A glutamine stands on the open β-sheet of CyaY, an iron-sulfur cluster assembly protein from Alphaproteobacteria. Its amide can make hydrogen bonds, while its stem offers a surface to pack against. Around it lie small hydrophobic residues, a few charges and a proline-bearing loop.

The target: MHHSSLDQPPASRSSDPGTRKMTQPLDDSAFDAYAEATLQHLAERIEAALADADIDRQGPVMTITLEDDRQFVLNKHGPTHQLWLASPISGAGHYAWSGTSWLNTRGGGDLTAQLAQDLTAAVGHAVDLD

The starting design, a 93-residue minibinder: MSEEEREKFVRAFREIFEAMEKQGDDVEDIIMVLLLYIKQFYPKISFSDFFKIAEKLAKHAEKEGYDFEELMNLALKYAERIEKELNEEEEQQ

Computed backbone of the complex, before any changes:
């Protein structure tokens, strides 16, 4: 006998659907903490890999400005618990926490890989953000 | 700030705008990025006021369509109006 997280034989349930709903408010705080740690980590790795890049933070927004003035924008989007990337290379990407990484909600991989790929294309040499 | 610096930011956003259009991104995403971009020129304007501008731009775009110049000009017009009002309030204090 198996259960999905939401729907059990109607007779039960104390646990599965209620647990999911209960964790949504707690997920706001966890989202913000994970998103902030991710932005801080990416900023540190970009500064190490690209000495001439400028990184600015304004509230939930991080802007990465390259030496040629191109810009990438990362935004903590609280209402959806996502990180949003706007890239002059790949356009917009919306990333949700999978439990281990930030994965594109429309497929196509994780945030760190996409940003590294875009920065590599923009600067013309490999950029490693891991 | 300077006209030269503003032109550089506008050019940077145009590249993002073109990539987002090519990918077929929603106009709401485009408007959000536009407003995050121009906030650099208007640091006194709160994010709350910028989000109100985003709603106005989105309604305009859905009713009448949009292009880069139209969205940029409207966003700047709203932002300049708000900055002027904020400066006038500051002078009264």
């Amino acid at each position: 006998m198996h259960h999905s997280s939401l729907d059990q034989p109607p007779a039960s349930r104390s646990s599965d659907p209620g647990t999911r709903k209960m964790t949504q408010p707690l997920d706001d705080s966890a989202f913000d903490a994970y998103a902030e740690a991710t932005l801080q980590h990416l900023a540190e790795r970009i500064e190490a890999a690209l000495a001439d890049a400028d990184i600015d933070r304004q509230g939930p927004v991080m802007t990465i400005t390259l030496e040629d003035d191109r810009q990438f924008v990362l935004n903590k989007h609280g209402p959806t618990h996502q990180l949003w990337l706007a890239s002059p290379i790949s356009g917009a990407g919306h990333y949700a926490w999978s439990g281990t990484s930030w994965l594109n909600t429309r497929g196509g991989g994780d945030l760190t890989a996409q940003l590294a790929q875009d920065l590599t294309a923009a600067v013309g040499h490999a950029v490693d953000l891991d | 700030m300077s006209e030269e610096e503003r032109e550089k930011f506008v050019r940077a956003f145009r590249e993002i705008f073109e990539a987002m259009e090519k990918q077929g991104d929603d106009v709401e995403d485009i408007i959000m990025v536009l407003l995050l971009y121009i906030k650099q020129f208007y640091p006194k304007i709160s994010f709350s006021d910028f989000f109100k501008i985003a709603e106005k731009l989105a309604k305009h775009a859905e009713k009448e369509g949009y292009d880069f110049e139209e969205l940029m000009n409207l966003a700047l017009k709203y932002a300049e109006r708000i900055e002027k009002e904020l400066n006038e309030e500051e002078e009264q204090q």

The binder's first helix ran past target D69, R70 and that glutamine, Q71, to the loop at P88. Its second lay across V73, N75 and A86, and its third reached P60 and V61. Every structure and outcome here was computed, with no affinity measured. All edits are to the binder.

## Mutant 1: Two tyrosines

E15→Y and M20→Y, both in helix 1, were predicted to diminish binding sharply. E15 had rested against target R70, and M20 against G91 and A92. The mutant had no reliable pose, so either ring could have been responsible. The starting design remained the running best.

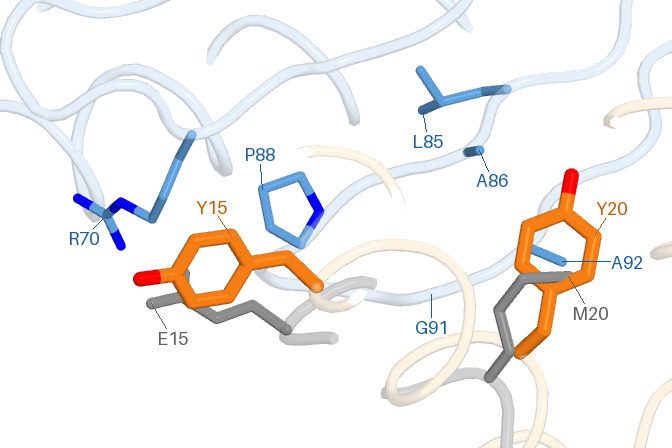
E15→Y and M20→Y near target R70, P88, G91 and A92, with old side chains gray, new ones orange and target residues blue. Only one of the repeated predictions is pictured each time, with dashes for its possible hydrogen bonds; the text counts only contacts that most of the models share.

## Mutant 2: A hydroxyl on helix 2

Y37→F was predicted to boost binding and became the running best. The ring still lay on target Q71 and V73 but gave up its hydrogen bond to Q71, while binder E15 gained a salt bridge to R70. Here, ring packing apparently mattered more than the hydroxyl.

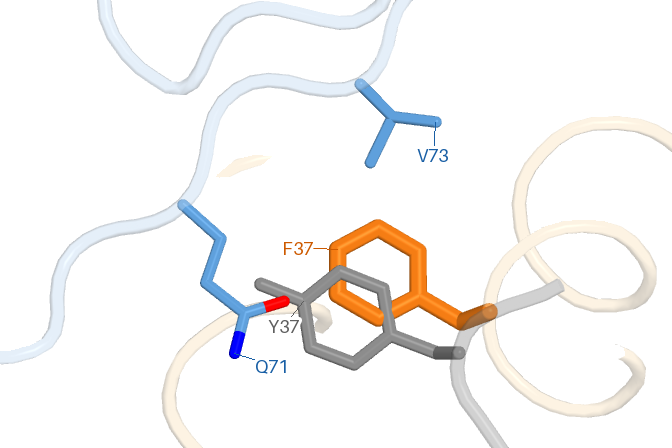
Y37→F beside target Q71 and V73.

## Mutant 3: Positions 15 and 36

With E15→I and L36→Y, predicted binding fell steeply, and both were dropped. E15 had paired with target R70, and L36 had leaned on N75. Losing the charge or crowding the sheet might explain it, but no convincing complex emerged.

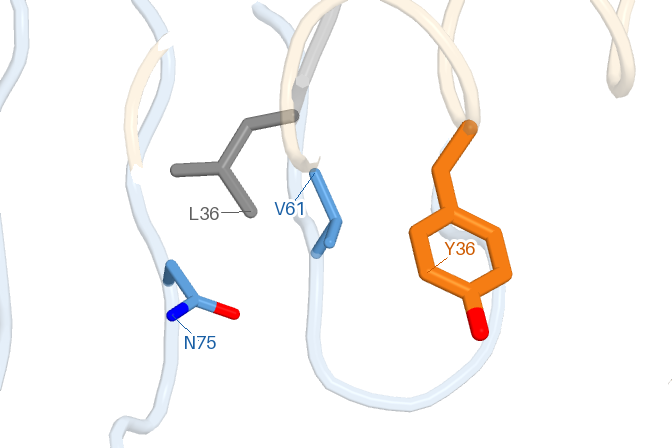
L36→Y, overlaid on the earlier pose, near target V61 and N75.

## Mutant 4: A proline and a longer acid

A12→P with D29→E diminished predicted binding and was set aside. P12 still touched target Q71, and E29 kept the R106 salt bridge while adding contact with H94. However, binder K8 lost D69 and F9 lost Q71, perhaps because proline disturbed that stretch of helix 1.

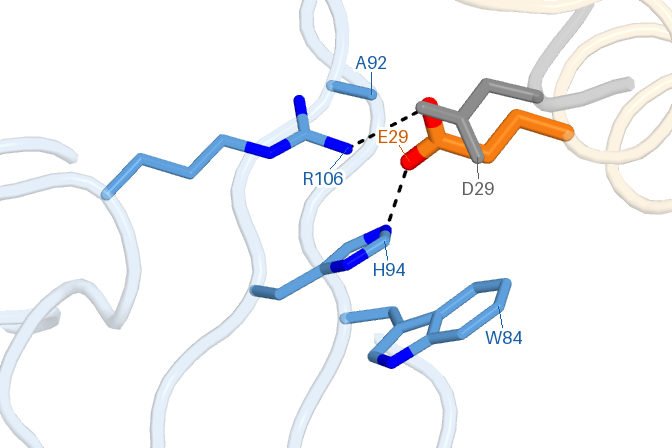
D29→E among target W84, A92, H94 and R106.

## Mutant 5: Along helix 1

R11→K and Q23→V were expected to diminish binding, leaving the running best unchanged. R11 had only grazed target D69, and lysine made no lasting contact. The likelier cost was Q23, whose hydrogen bonds to the backbone of target S90 and A92 valine could not make.

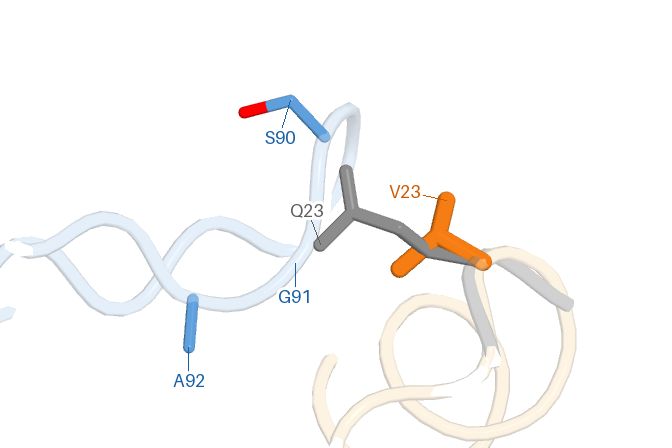
Q23→V beside target S90, G91 and A92.

## Mutant 6: Neighbors by the loop

Together, E15→P and I16→V gave a large predicted boost to binding, and both were carried forward. Position 15 traded its salt bridge with target R70 for packing on P88. The smaller V16 kept S87 and P88 but let go of A86, and binder Q40 gained a hydrogen bond to Q71. Compact, nonpolar side chains may have seated the helix better against the loop.

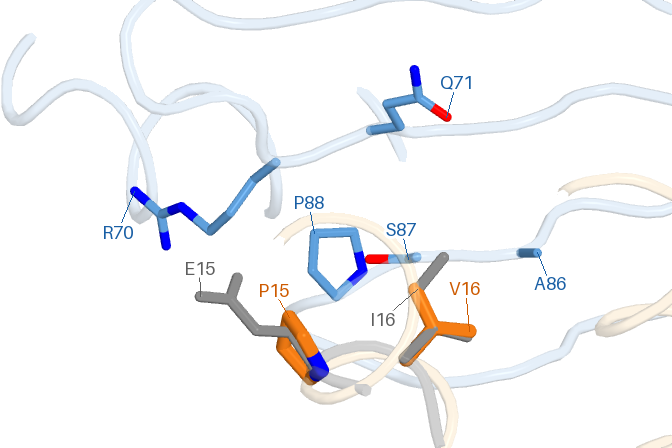
E15→P and I16→V near target R70, A86, S87 and P88.

## Mutant 7: Trimming an amide

Q40→A, in helix 2, was predicted to diminish binding greatly and was discarded. The hydrogen bond to target Q71 vanished, and alanine merely brushed Q58. As a lone edit, it suggested that glutamine's reach and polar tip mattered.

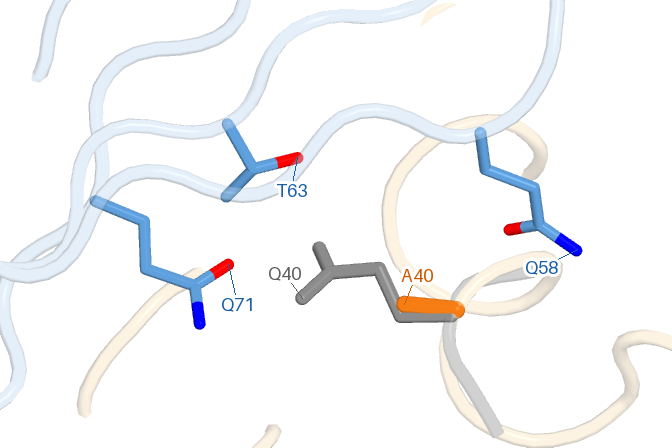
Q40→A near target Q58, T63 and Q71.

## Mutant 8: Two hydroxyls

F37→Y and F51→Y boosted predicted binding, making a new running best. Y37 kept its packing, added target A86 and hydrogen-bonded to the backbone of Q71. In helix 3, Y51 reached H77, where phenylalanine had made no stable contact. Binder Q40 also settled against T63. Either tyrosine could have supplied the gain.

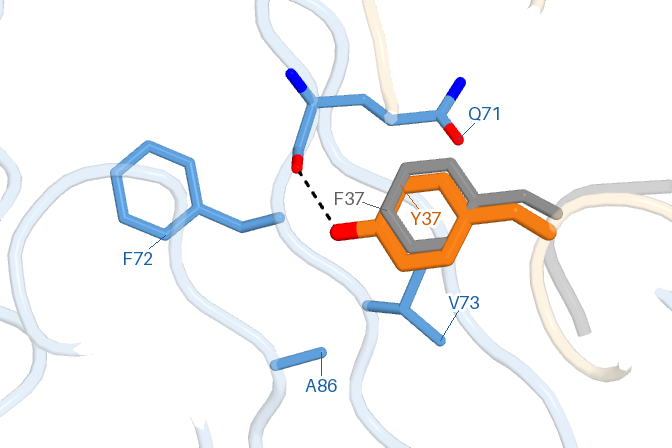
F37→Y beside target Q71, V73 and A86.

## Mutant 9: Across the sheet

A12→L, L36→R, Y37→N and Q40→M brought a steep drop in predicted binding, and none was kept. The old residues had covered target T63, Q71, V73, N75 and A86. Removing a ring and putting charge beside V73 probably suited this patch poorly, though the pose was too uncertain to tell.

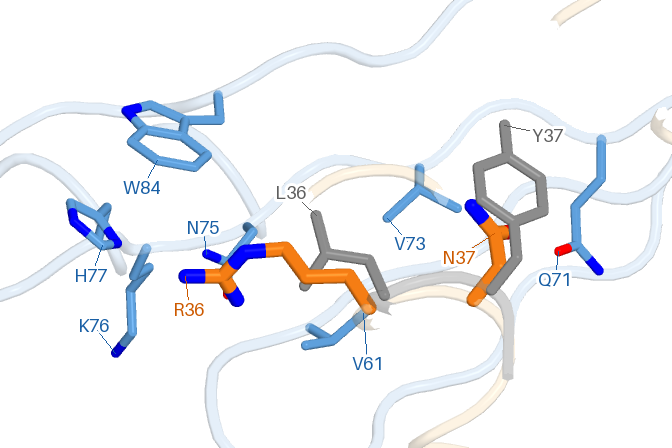
L36→R and Y37→N, overlaid on the earlier pose, near target Q71, V73 and N75.

## Mutant 10: An arginine and a leucine

For R11→Y with L36→A, the prediction was greatly diminished binding, so the running best stood. Tyrosine lost R11's salt bridge to target D69. Alanine seemed too short to replace leucine on V73 and N75, and binder Y37 slipped off A86.

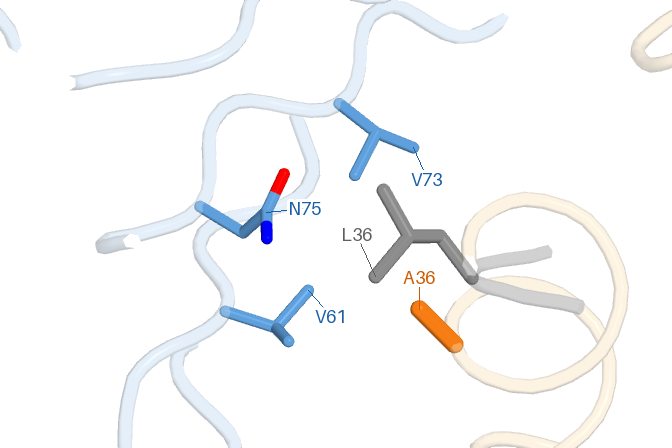
L36→A near target V61, V73 and N75.

## Mutant 11: All three helices

V16→W, M20→F, L36→D and Y51→R were predicted to diminish binding severely and went no further. No dependable pose remained. Big rings may have crowded the target's S87–A92 loop, where V16 and M20 had rested. Aspartate also replaced the leucine on V73, and arginine the ring on H77.

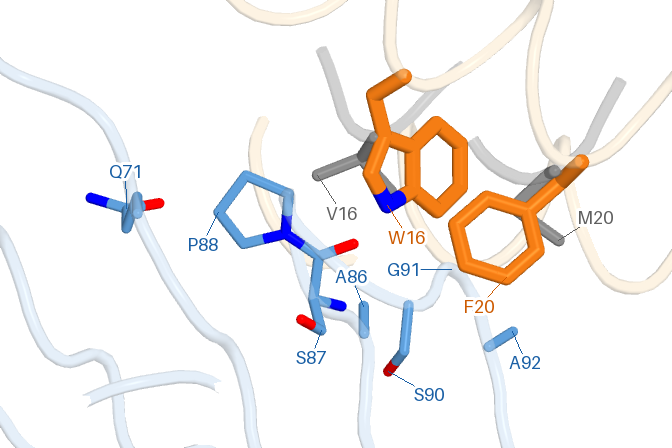
V16→W and M20→F, overlaid on the earlier pose, by target S87, P88, G91 and A92.

## Mutant 12: Serine and histidine

A19→S plus Y37→H cut predicted binding sharply, and both were abandoned. Position 19 only skimmed the target loop either way. Histidine, smaller and more polar, lost tyrosine's hold on Q71 and scarcely reached V73 and A86, making it the likelier cause.

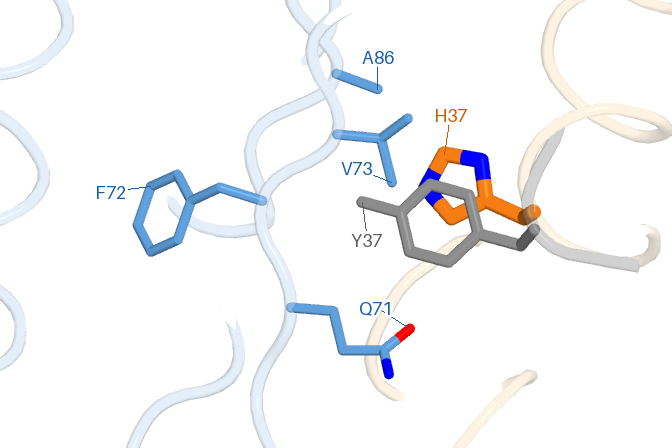
Y37→H near target Q71, V73 and A86.

## Mutant 13: A charge and a hydroxyl

Q23→E and F47→Y were expected to diminish binding greatly and were not retained. Both rings at 47 packed on target P60, but E23 lost the hydrogen bond to the S90 backbone. Unlike glutamine, a charged glutamate cannot donate to a backbone carbonyl, which may explain the loss.

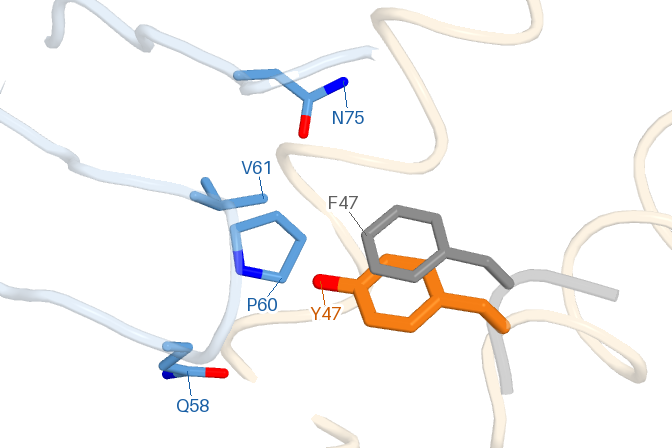
F47→Y near target P60 and V61.

## Mutant 14: Position 15 alone

P15→V was predicted to diminish binding drastically, so proline stayed. It had packed on target P88, whereas the valine mutant found no trustworthy pose. Proline's ring shape or its effect on the backbone apparently mattered beyond simple hydrophobicity.

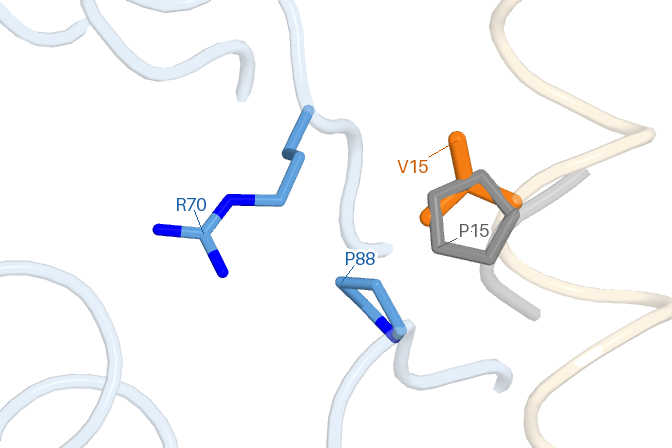
P15→V near target R70 and P88.

## Mutant 15: One turn apart

Pairing Y37→F with Q40→R diminished predicted binding, and the running best held. R40 hydrogen-bonded to target T63 and Q71 and touched Q58. Yet F37 retained only V73, which binder L36 lost. The longer arginine may have displaced its neighbors from the sheet.

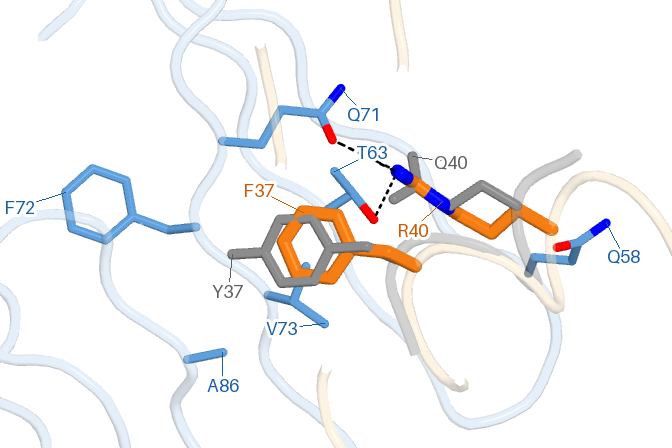
Y37→F and Q40→R near target Q58, T63, Q71 and V73.

## Mutant 16: Charge, ring and helix 3

A12→R, Y37→F, I53→L and E55→D were predicted to boost binding, and all were adopted. R12 kept alanine's contact with target Q71 and added a salt bridge to D69. F37 held Q71 and V73 but lost A86 and the backbone hydrogen bond. Binder V16 picked up A86, and D25 swapped R106 for A92. Positions 53 and 55 made no sustained contact. The new salt bridge was a plausible contributor, though never tested alone.

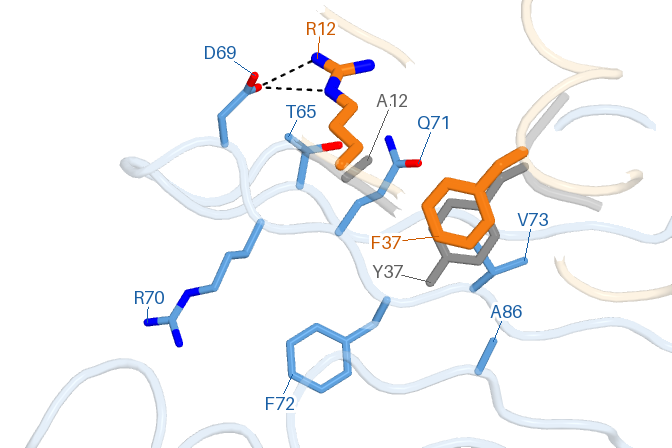
A12→R and Y37→F near target D69, Q71 and V73.

## What CyaY wants

Mutant 16 was the best design overall, with a confidently modelled interface and far stronger predicted binding than the start.

Its sequence: MSEEEREKFVRRFRPVFEAMEKQGDDVEDIIMVLLLFIKQFYPKISFSDFYKLADKLAKHAEKEGYDFEELMNLALKYAERIEKELNEEEEQQ

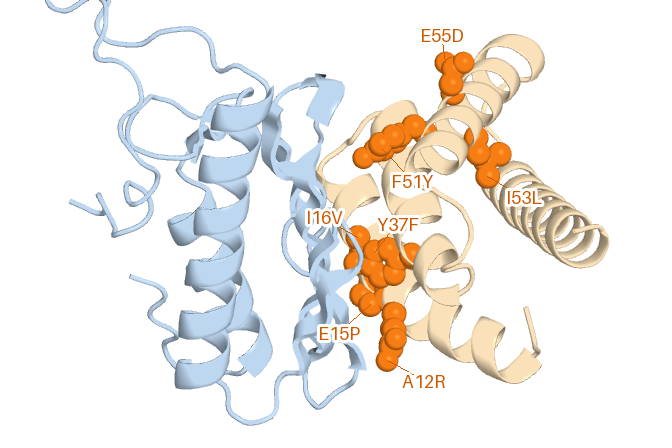
The final complex, with the target pale blue, the binder pale orange and side chains that differ from the start as orange spheres.

On the sheet, the predictions favored leucine at binder position 36 over target V73 and N75, phenylalanine or tyrosine at 37 over Q71 and V73, and glutamine at 40 bonding to Q71. Along the target loop, they favored proline at 15 against P88, compact valine at 16, methionine at 20 and glutamine at 23 for backbone hydrogen bonds. At the edges, the best model set binder R11 and R12 against target D69, binder D29 against H94 and R106, and binder F47 on P60 and V61.

The clearest predicted losses to avoid were valine at 15 and alanine at 40. With less certainty, since these edits came in combinations, the predictions also argued against large rings at 16 and 20, replacing L36 or Q23, and smaller polar residues at 37.